# Reading a HypA minibinder interface, residue by residue

The target is the hydrogenase maturation factor HypA.

Target sequence: MHELALAEGIVATALKEAERAGLKVTKICVRMGELQQIDEELFRSVLRDIIKSEDERVREAEILFLKEEAVLRCRVCGHEWTFGESKENLSEEDVELIHFVPEMAHIYIRCPECGSPDFEITKGRGIWIEYIKGERWTPGLP

Starting minibinder: EIEIPLNIQIFLYYYIDKGIEIVLVQIKDKDIPNDEDYIYKLYIRDLKKNIVLSVEEISKKDFDEILELMIEELLKRQ

Predicted complex (target, then binder):
Amino acid sequence: MHELALAEGIVATALKEAERAGLKVTKICVRMGELQQIDEELFRSVLRDIIKSEDERVREAEILFLKEEAVLRCRVCGHEWTFGESKENLSEEDVELIHFVPEMAHIYIRCPECGSPDFEITKGRGIWIEYIKGERWTPGLP
Amino acid sequence: EIEIPLNIQIFLYYYIDKGIEIVLVQIKDKDIPNDEDYIYKLYIRDLKKNIVLSVEEISKKDFDEILELMIEELLKRQ
């Protein structure tokens, strides 16, 4: 249930920033990289449960997810391609290992243009907290 | 409404064996230049009992060692 670990990190970060900025959080935007293989429905459910038990600064926040396709770039020839393109030539077992630890991609994937294993993952590797939105926190008004 | 853009990235690494889930979490604030100062967490969960066994903030050294062990175990499944 790695979604729980992620959800805790996001909510803690949002609360910290909300307190610092004097805001009541209305939206949290999370950009979810493809390689992290997060089940969005499960993740929403976990986040909602955590948020409901938290401080009123975040309790009613909406969660917006943006998906990010994984993109690779060859360091030798500069070719760019998607993880989806490489996945066609991988076993389900190899894909699972890459989702567990994305750095495993270098074992199995080669540049389709030049064959080099020397590439970087330029997008889709991680999960980002893009922004929070809020309103000025004024408890006890009027 | 006030929007606050954040420069925070979260990486997850996970491993499941015999009903135990181990999750490593790395939280990078890209405004902090030293990766020793990023936040590193370890979660351990019993999936059969649905119980969290451990939640710890750990050092980068311990994070790297556990990740290496996870990679070694995953390679044995090959």

Every structure and binding effect described here is a computed prediction rather than a measurement.

## The binder's helix and strands

The first variant makes the substitution I71Q in the binder's helix, where the isoleucine rests against target V101. Predicted affinity is about level with that of the starting design, which remains the reference: the best design so far, on which each new variant is built. The glutamine still meets target V101 and also reaches M104, so its carbon chain may be an adequate stand-in for isoleucine.

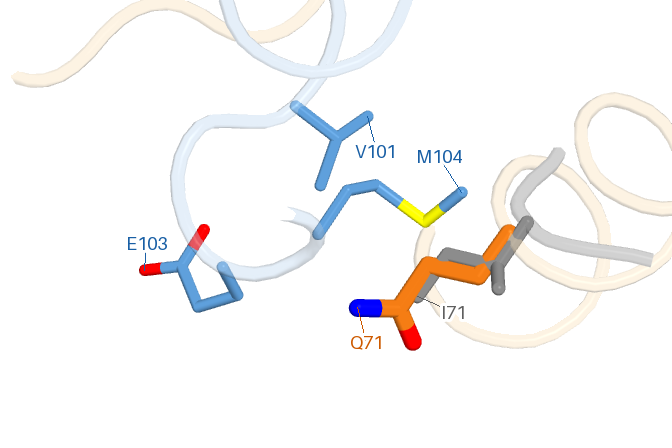
Binder I71Q with target V101, E103 and M104, showing the old side chain in gray, the new one in orange and target residues in blue. These views use one predicted model apiece and draw its polar contacts as dashes; the discussion ignores those that don't recur across predictions.

In the binder's second strand, L12 lies against target H2 and L6, and its backbone hydrogen-bonds to target Q36. With L12Q, predicted affinity hardly moves. Glutamine keeps the side-chain packing, although the bond to Q36 disappears, which suggests that the site can accept a polar residue of similar size.

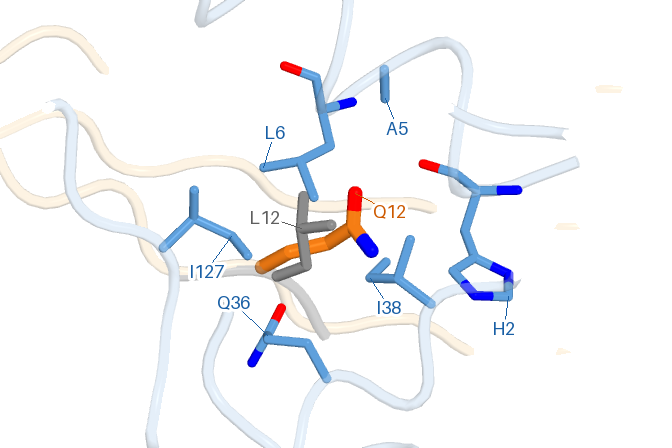
Binder L12Q with target H2, A5, L6, Q36, I38 and I127.

P5I replaces a proline in the binder's first strand that only grazes target E130 and Y131. Predicted affinity holds steady. Isoleucine makes equally faint contact, so its larger hydrophobic surface probably finds little to cover.

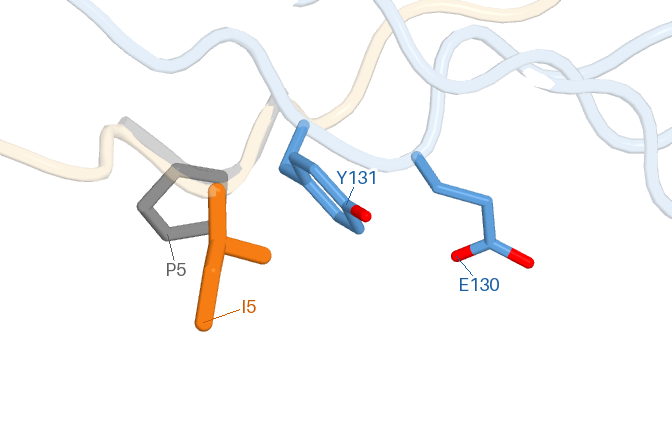
Binder P5I beside target E130 and Y131.

Over in the binder's fifth strand, V52P changes a valine that just brushes target L4. The predicted affinity is essentially unchanged. Proline makes no lasting contact with the target, and the valine presumably contributes too little to be missed.

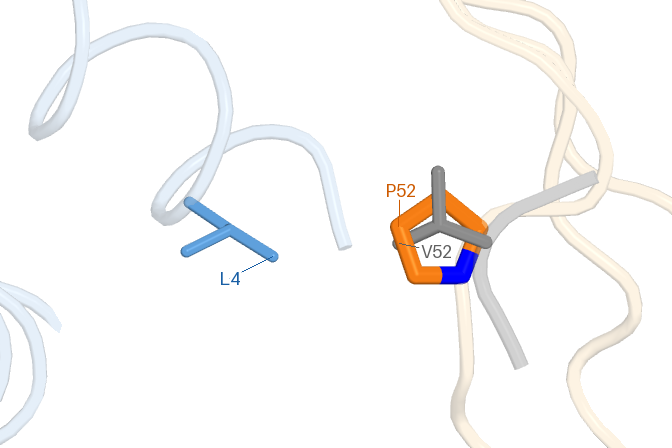
Binder V52P near target L4.

Binder Y14, in the second strand, sits against target H2 and F100 and shares a backbone hydrogen bond with F100. Y14M leaves predicted affinity about where it is. Methionine preserves these interactions, so the aromatic ring appears dispensable. The starting design is still the reference.

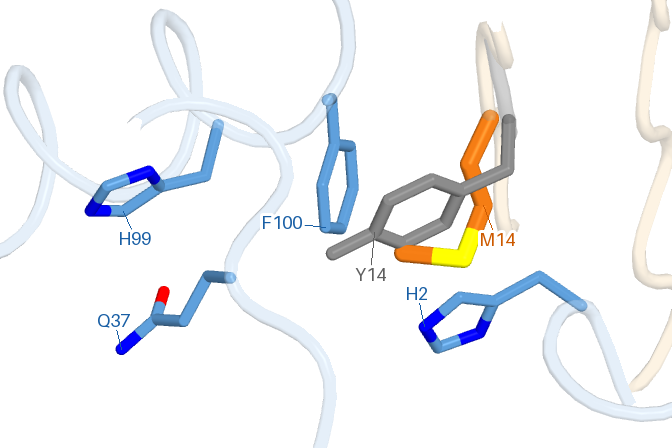
Binder Y14M with target H2, Q37, H99 and F100.

## The loop between the first two strands

L6F alters a binder loop residue that nestles against target E17 and I129 while its backbone bonds to that of target E130. Predicted affinity falls. Phenylalanine keeps those interactions and also touches target T13, Y131 and I132, so the contacts alone do not explain the loss. One possibility is that the rigid ring crowds a space better suited to leucine.

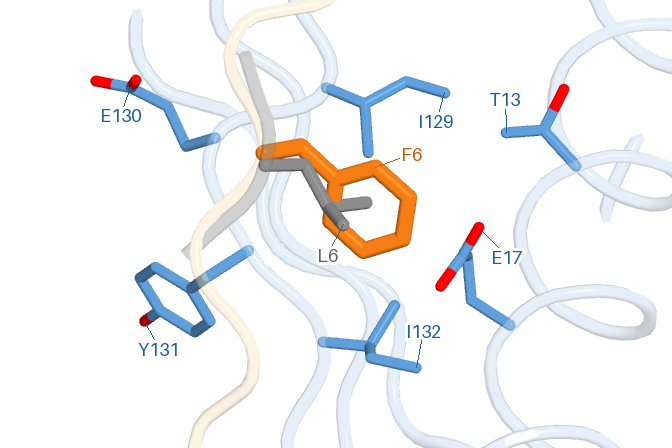
Binder L6F among target T13, E17, I129, E130, Y131 and I132.

The next variant combines E3T, L6Y and I10L. Besides the same loop leucine, it replaces binder E3, which lies along target Y131 and K133, and binder I10, which touches target L6 and I129 and pairs with the backbone of I127. Together, the substitutions lower predicted affinity, and none is kept.

The threonine retains the glutamate's neighbors, the tyrosine trades target I129 for I132, and the new leucine shifts from target I129 to target G9 and I10. Binder K30 also loses touch with target W128. No single substitution can be blamed, though the result fits the idea that an aromatic ring is unwelcome at binder position 6.

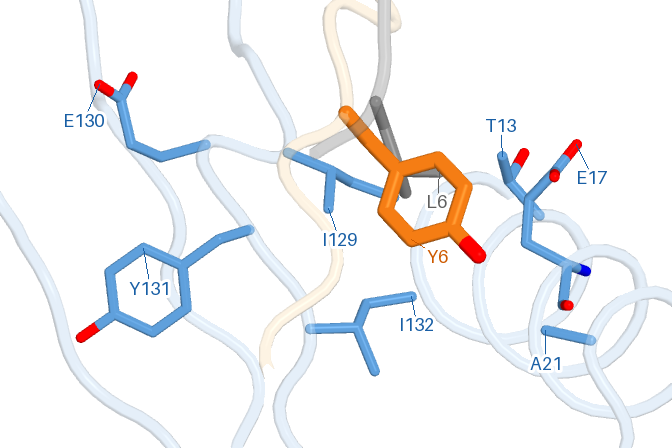
Binder L6Y with target T13, E17, A21, I129, E130, Y131 and I132.

## The sheet facing the target's first helix

R45F sits in the binder's fourth strand, where arginine leans on target M1. Predicted affinity rises sharply, and this variant becomes the reference. Phenylalanine covers both M1 and L4 of the target, and nearby binder L47 now meets M1 as well.

The likely reason is a better chemical match. Methionine and leucine offer a greasy surface, and arginine's charged tip is costly to pull away from water. A phenyl ring can bury that surface without the same penalty.

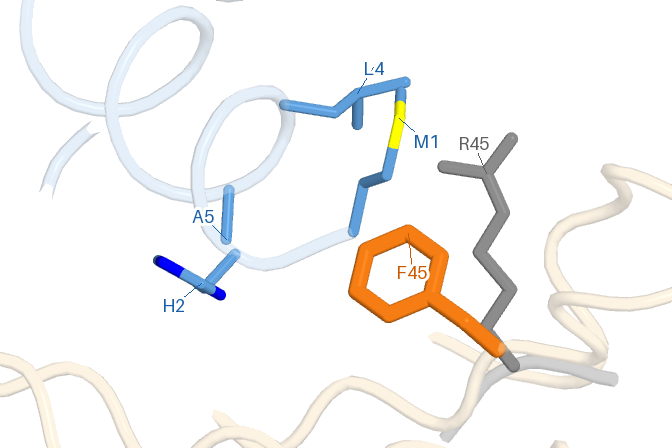
Binder R45F with target M1, H2, L4 and A5.

In this reference, binder I8 touches target T13 and I129 from the second strand and forms a backbone hydrogen bond with I129. I8L merely moves a branch of the side chain. Predicted affinity falls steeply. Leucine keeps the same partners, but its neighbors lose some of theirs: binder L6 parts from target Y131, and binder I10 from target I10 and I129. Isoleucine branches close to the backbone and generally favors strands, so its shape may help hold this whole stretch in place.

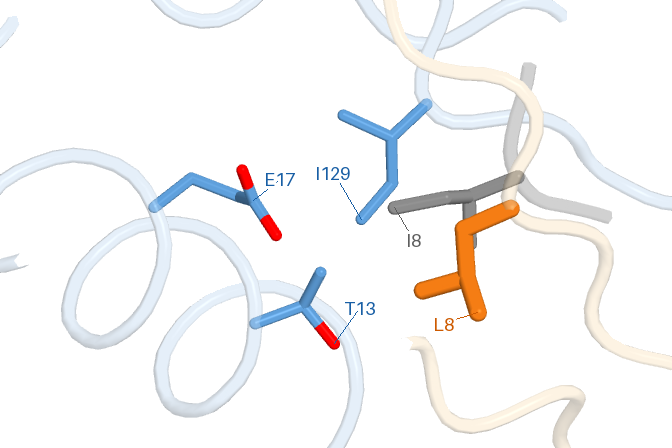
Binder I8L with target T13, E17 and I129.

Y14R returns to the binder tyrosine, which now contacts target H99 as well as H2 and F100. Predicted affinity rises, and Y14R joins R45F in the reference. Arginine keeps the packing against H2 and F100 and the backbone bond to F100, while adding hydrogen bonds to target H2 and Q37. The H99 contact goes, and binder E21 gives up contacts with target H2. Since methionine made no appreciable difference here, albeit in an earlier reference, the gain plausibly comes from arginine's hydrogen-bonding tip.

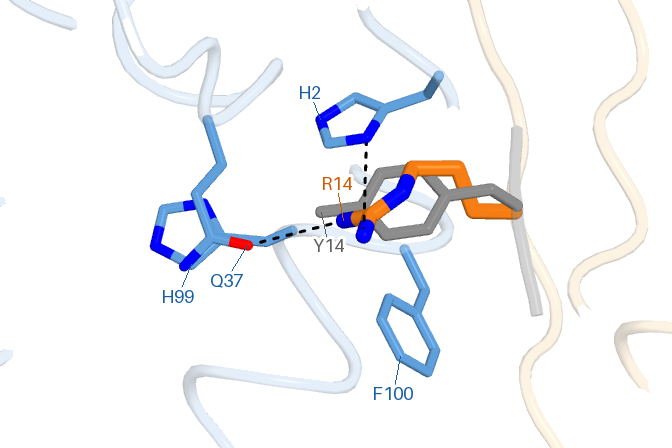
Binder Y14R with target H2, Q37, H99 and F100.

E3W, P5H and F45W arrive together. In the reference, binder E3 lies against target Y131 and forms a salt bridge with K133, binder P5 skims target E130 and Y131, and binder F45 covers target M1 and L4. The combination brings a fall in predicted affinity and is set aside. Each new residue keeps the same neighbors, but the salt bridge is gone, as is a contact between binder I10 and target G9. The missing charge pair or the extra bulk at position 45 could be responsible, and this variant cannot separate the effects.

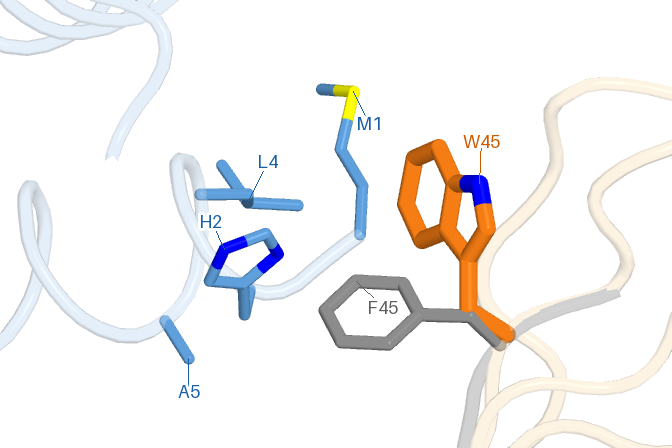
Binder F45W with target M1, H2, L4 and A5.

## The helix beside target V101

L67D puts an aspartate in the binder's helix, in place of a leucine that touches target V101. Predicted affinity falls. The aspartate has no stable contact with the target, and the effects spread to the second strand: binder Y13 loses target V101, while binder L12 and R14 lose their backbone bonds to target Q36 and F100, respectively. Some hydrogen bonds appear elsewhere, but apparently do not compensate. A short, charged side chain probably unsettles the hydrophobic cluster around V101.

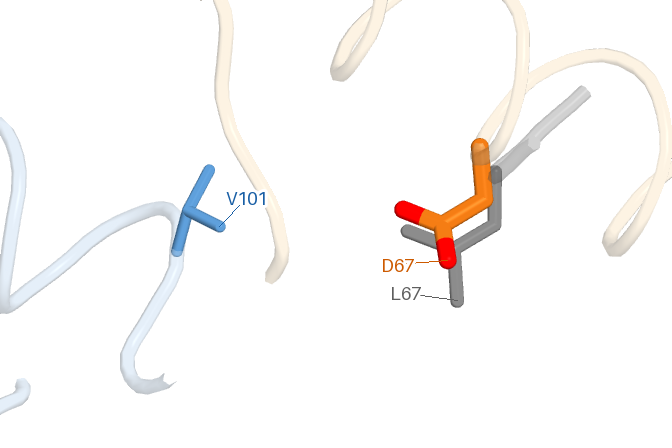
Binder L67D near target V101.

## The binder's loops and the target's strand edge

At the binder's N terminus, E1 hydrogen-bonds to target T26 and rests against K133. Shortening it with E1D has no appreciable effect on predicted affinity, so the reference stands. Aspartate keeps the T26 bond, leaves K133 and sits near the like charge of target E135. A flexible chain end may absorb such changes easily.

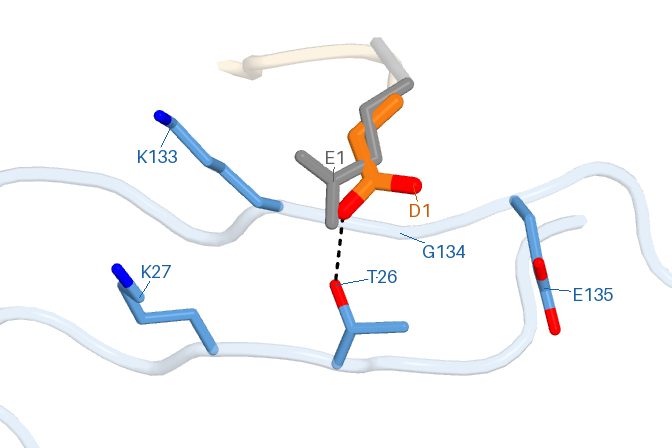
Binder E1D with target T26, K27, K133, G134 and E135.

D35E lengthens a binder loop residue that has no persistent contact with HypA. Predicted affinity stays much the same. Glutamate also remains clear of the target and carries the same charge, which probably explains the indifference.

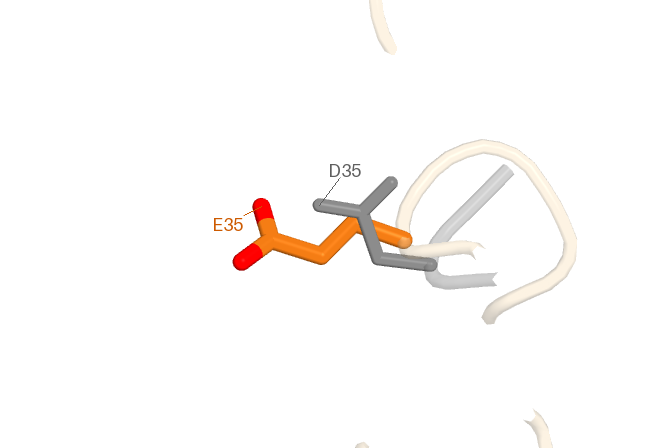
Binder D35E, with no target residue close enough to be drawn.

Binder Q9 lies against target W128 from the second strand, and Q9F gives it an aromatic ring. The result is a fall in predicted affinity. Phenylalanine keeps W128 and adds target G126, so its contacts offer no clear explanation. In some other variants the glutamine hydrogen-bonds to the backbone of target R125, and losing that option may matter.

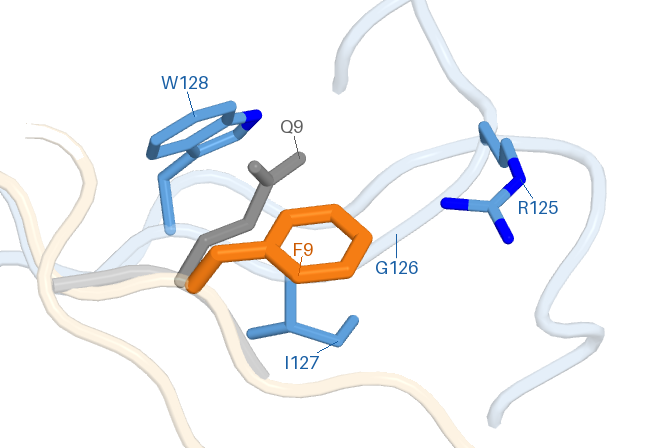
Binder Q9F with target R125, G126, I127 and W128.

Another variant brings back E1D, at the terminus beside target T26 and K133, together with F11N and K30H. Binder F11, in the second strand, lies over target R125 and G126, and binder K30 reaches target W128 from a loop. Predicted affinity rises, and all three substitutions enter the reference.

The aspartate behaves as before, the histidine stays against W128, and the asparagine only lightly touches target Q36, R125 and G126. Elsewhere, binder I4 gains target A21 and binder Q9 bonds to the backbone of target R125, while binder R14 loses its bond to target Q37. Because E1D alone is neutral, the benefit probably involves F11N, K30H or the combination. A smaller residue at position 11 might let the strand settle closer, but no variant tests this alone.

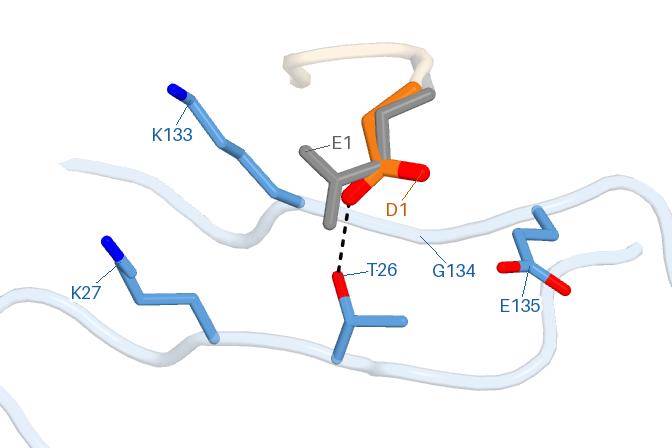
Binder E1D shown with target T26, K27, K133, G134 and E135.

## The whole interface

This last variant is the best overall. It carries E1D, F11N, Y14R, K30H and R45F, and its predicted affinity is far above that of the starting design, with a confidently modelled interface.

Final sequence: DIEIPLNIQINLYRYIDKGIEIVLVQIKDHDIPNDEDYIYKLYIFDLKKNIVLSVEEISKKDFDEILELMIEELLKRQ

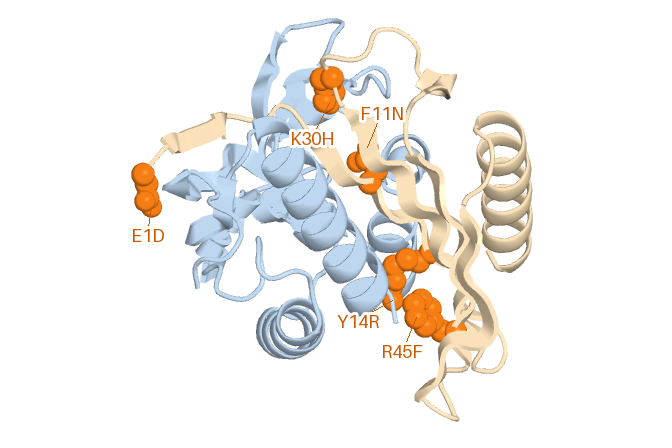
The final complex, with the target in pale blue, the binder in pale orange and the side chains that differ from the start as orange spheres.

The predictions favor a binder that pairs with HypA's strand edge. Binder I2, I4, L6, I8 and I10 make backbone hydrogen bonds along target residues 127 to 134, while their aliphatic side chains fill the adjoining surface. Shape matters here: isoleucine is strongly preferred to leucine at position 8, and leucine to phenylalanine at position 6.

At the target's N terminus, the models favor phenylalanine at binder position 45 to cover target M1 and L4, and a long hydrogen-bond donor, arginine, at position 14 beside target H2. The binder's helix covers the hydrophobic patch around target L97, F100, V101 and M104, with leucine preferred to aspartate at position 67 and glutamine tolerated at 71. Asparagine at 11 and histidine at 30 are supported only as part of a combination.

The predictions argue against aromatic rings at binder positions 6 and 9, altered branching at 8 and a negative charge at 67, and they show little return from the peripheral single substitutions at 1, 5, 35 and 52. Touching more of HypA is not enough to raise predicted affinity: the favored side chains match the local chemistry and leave the strand pairing well seated.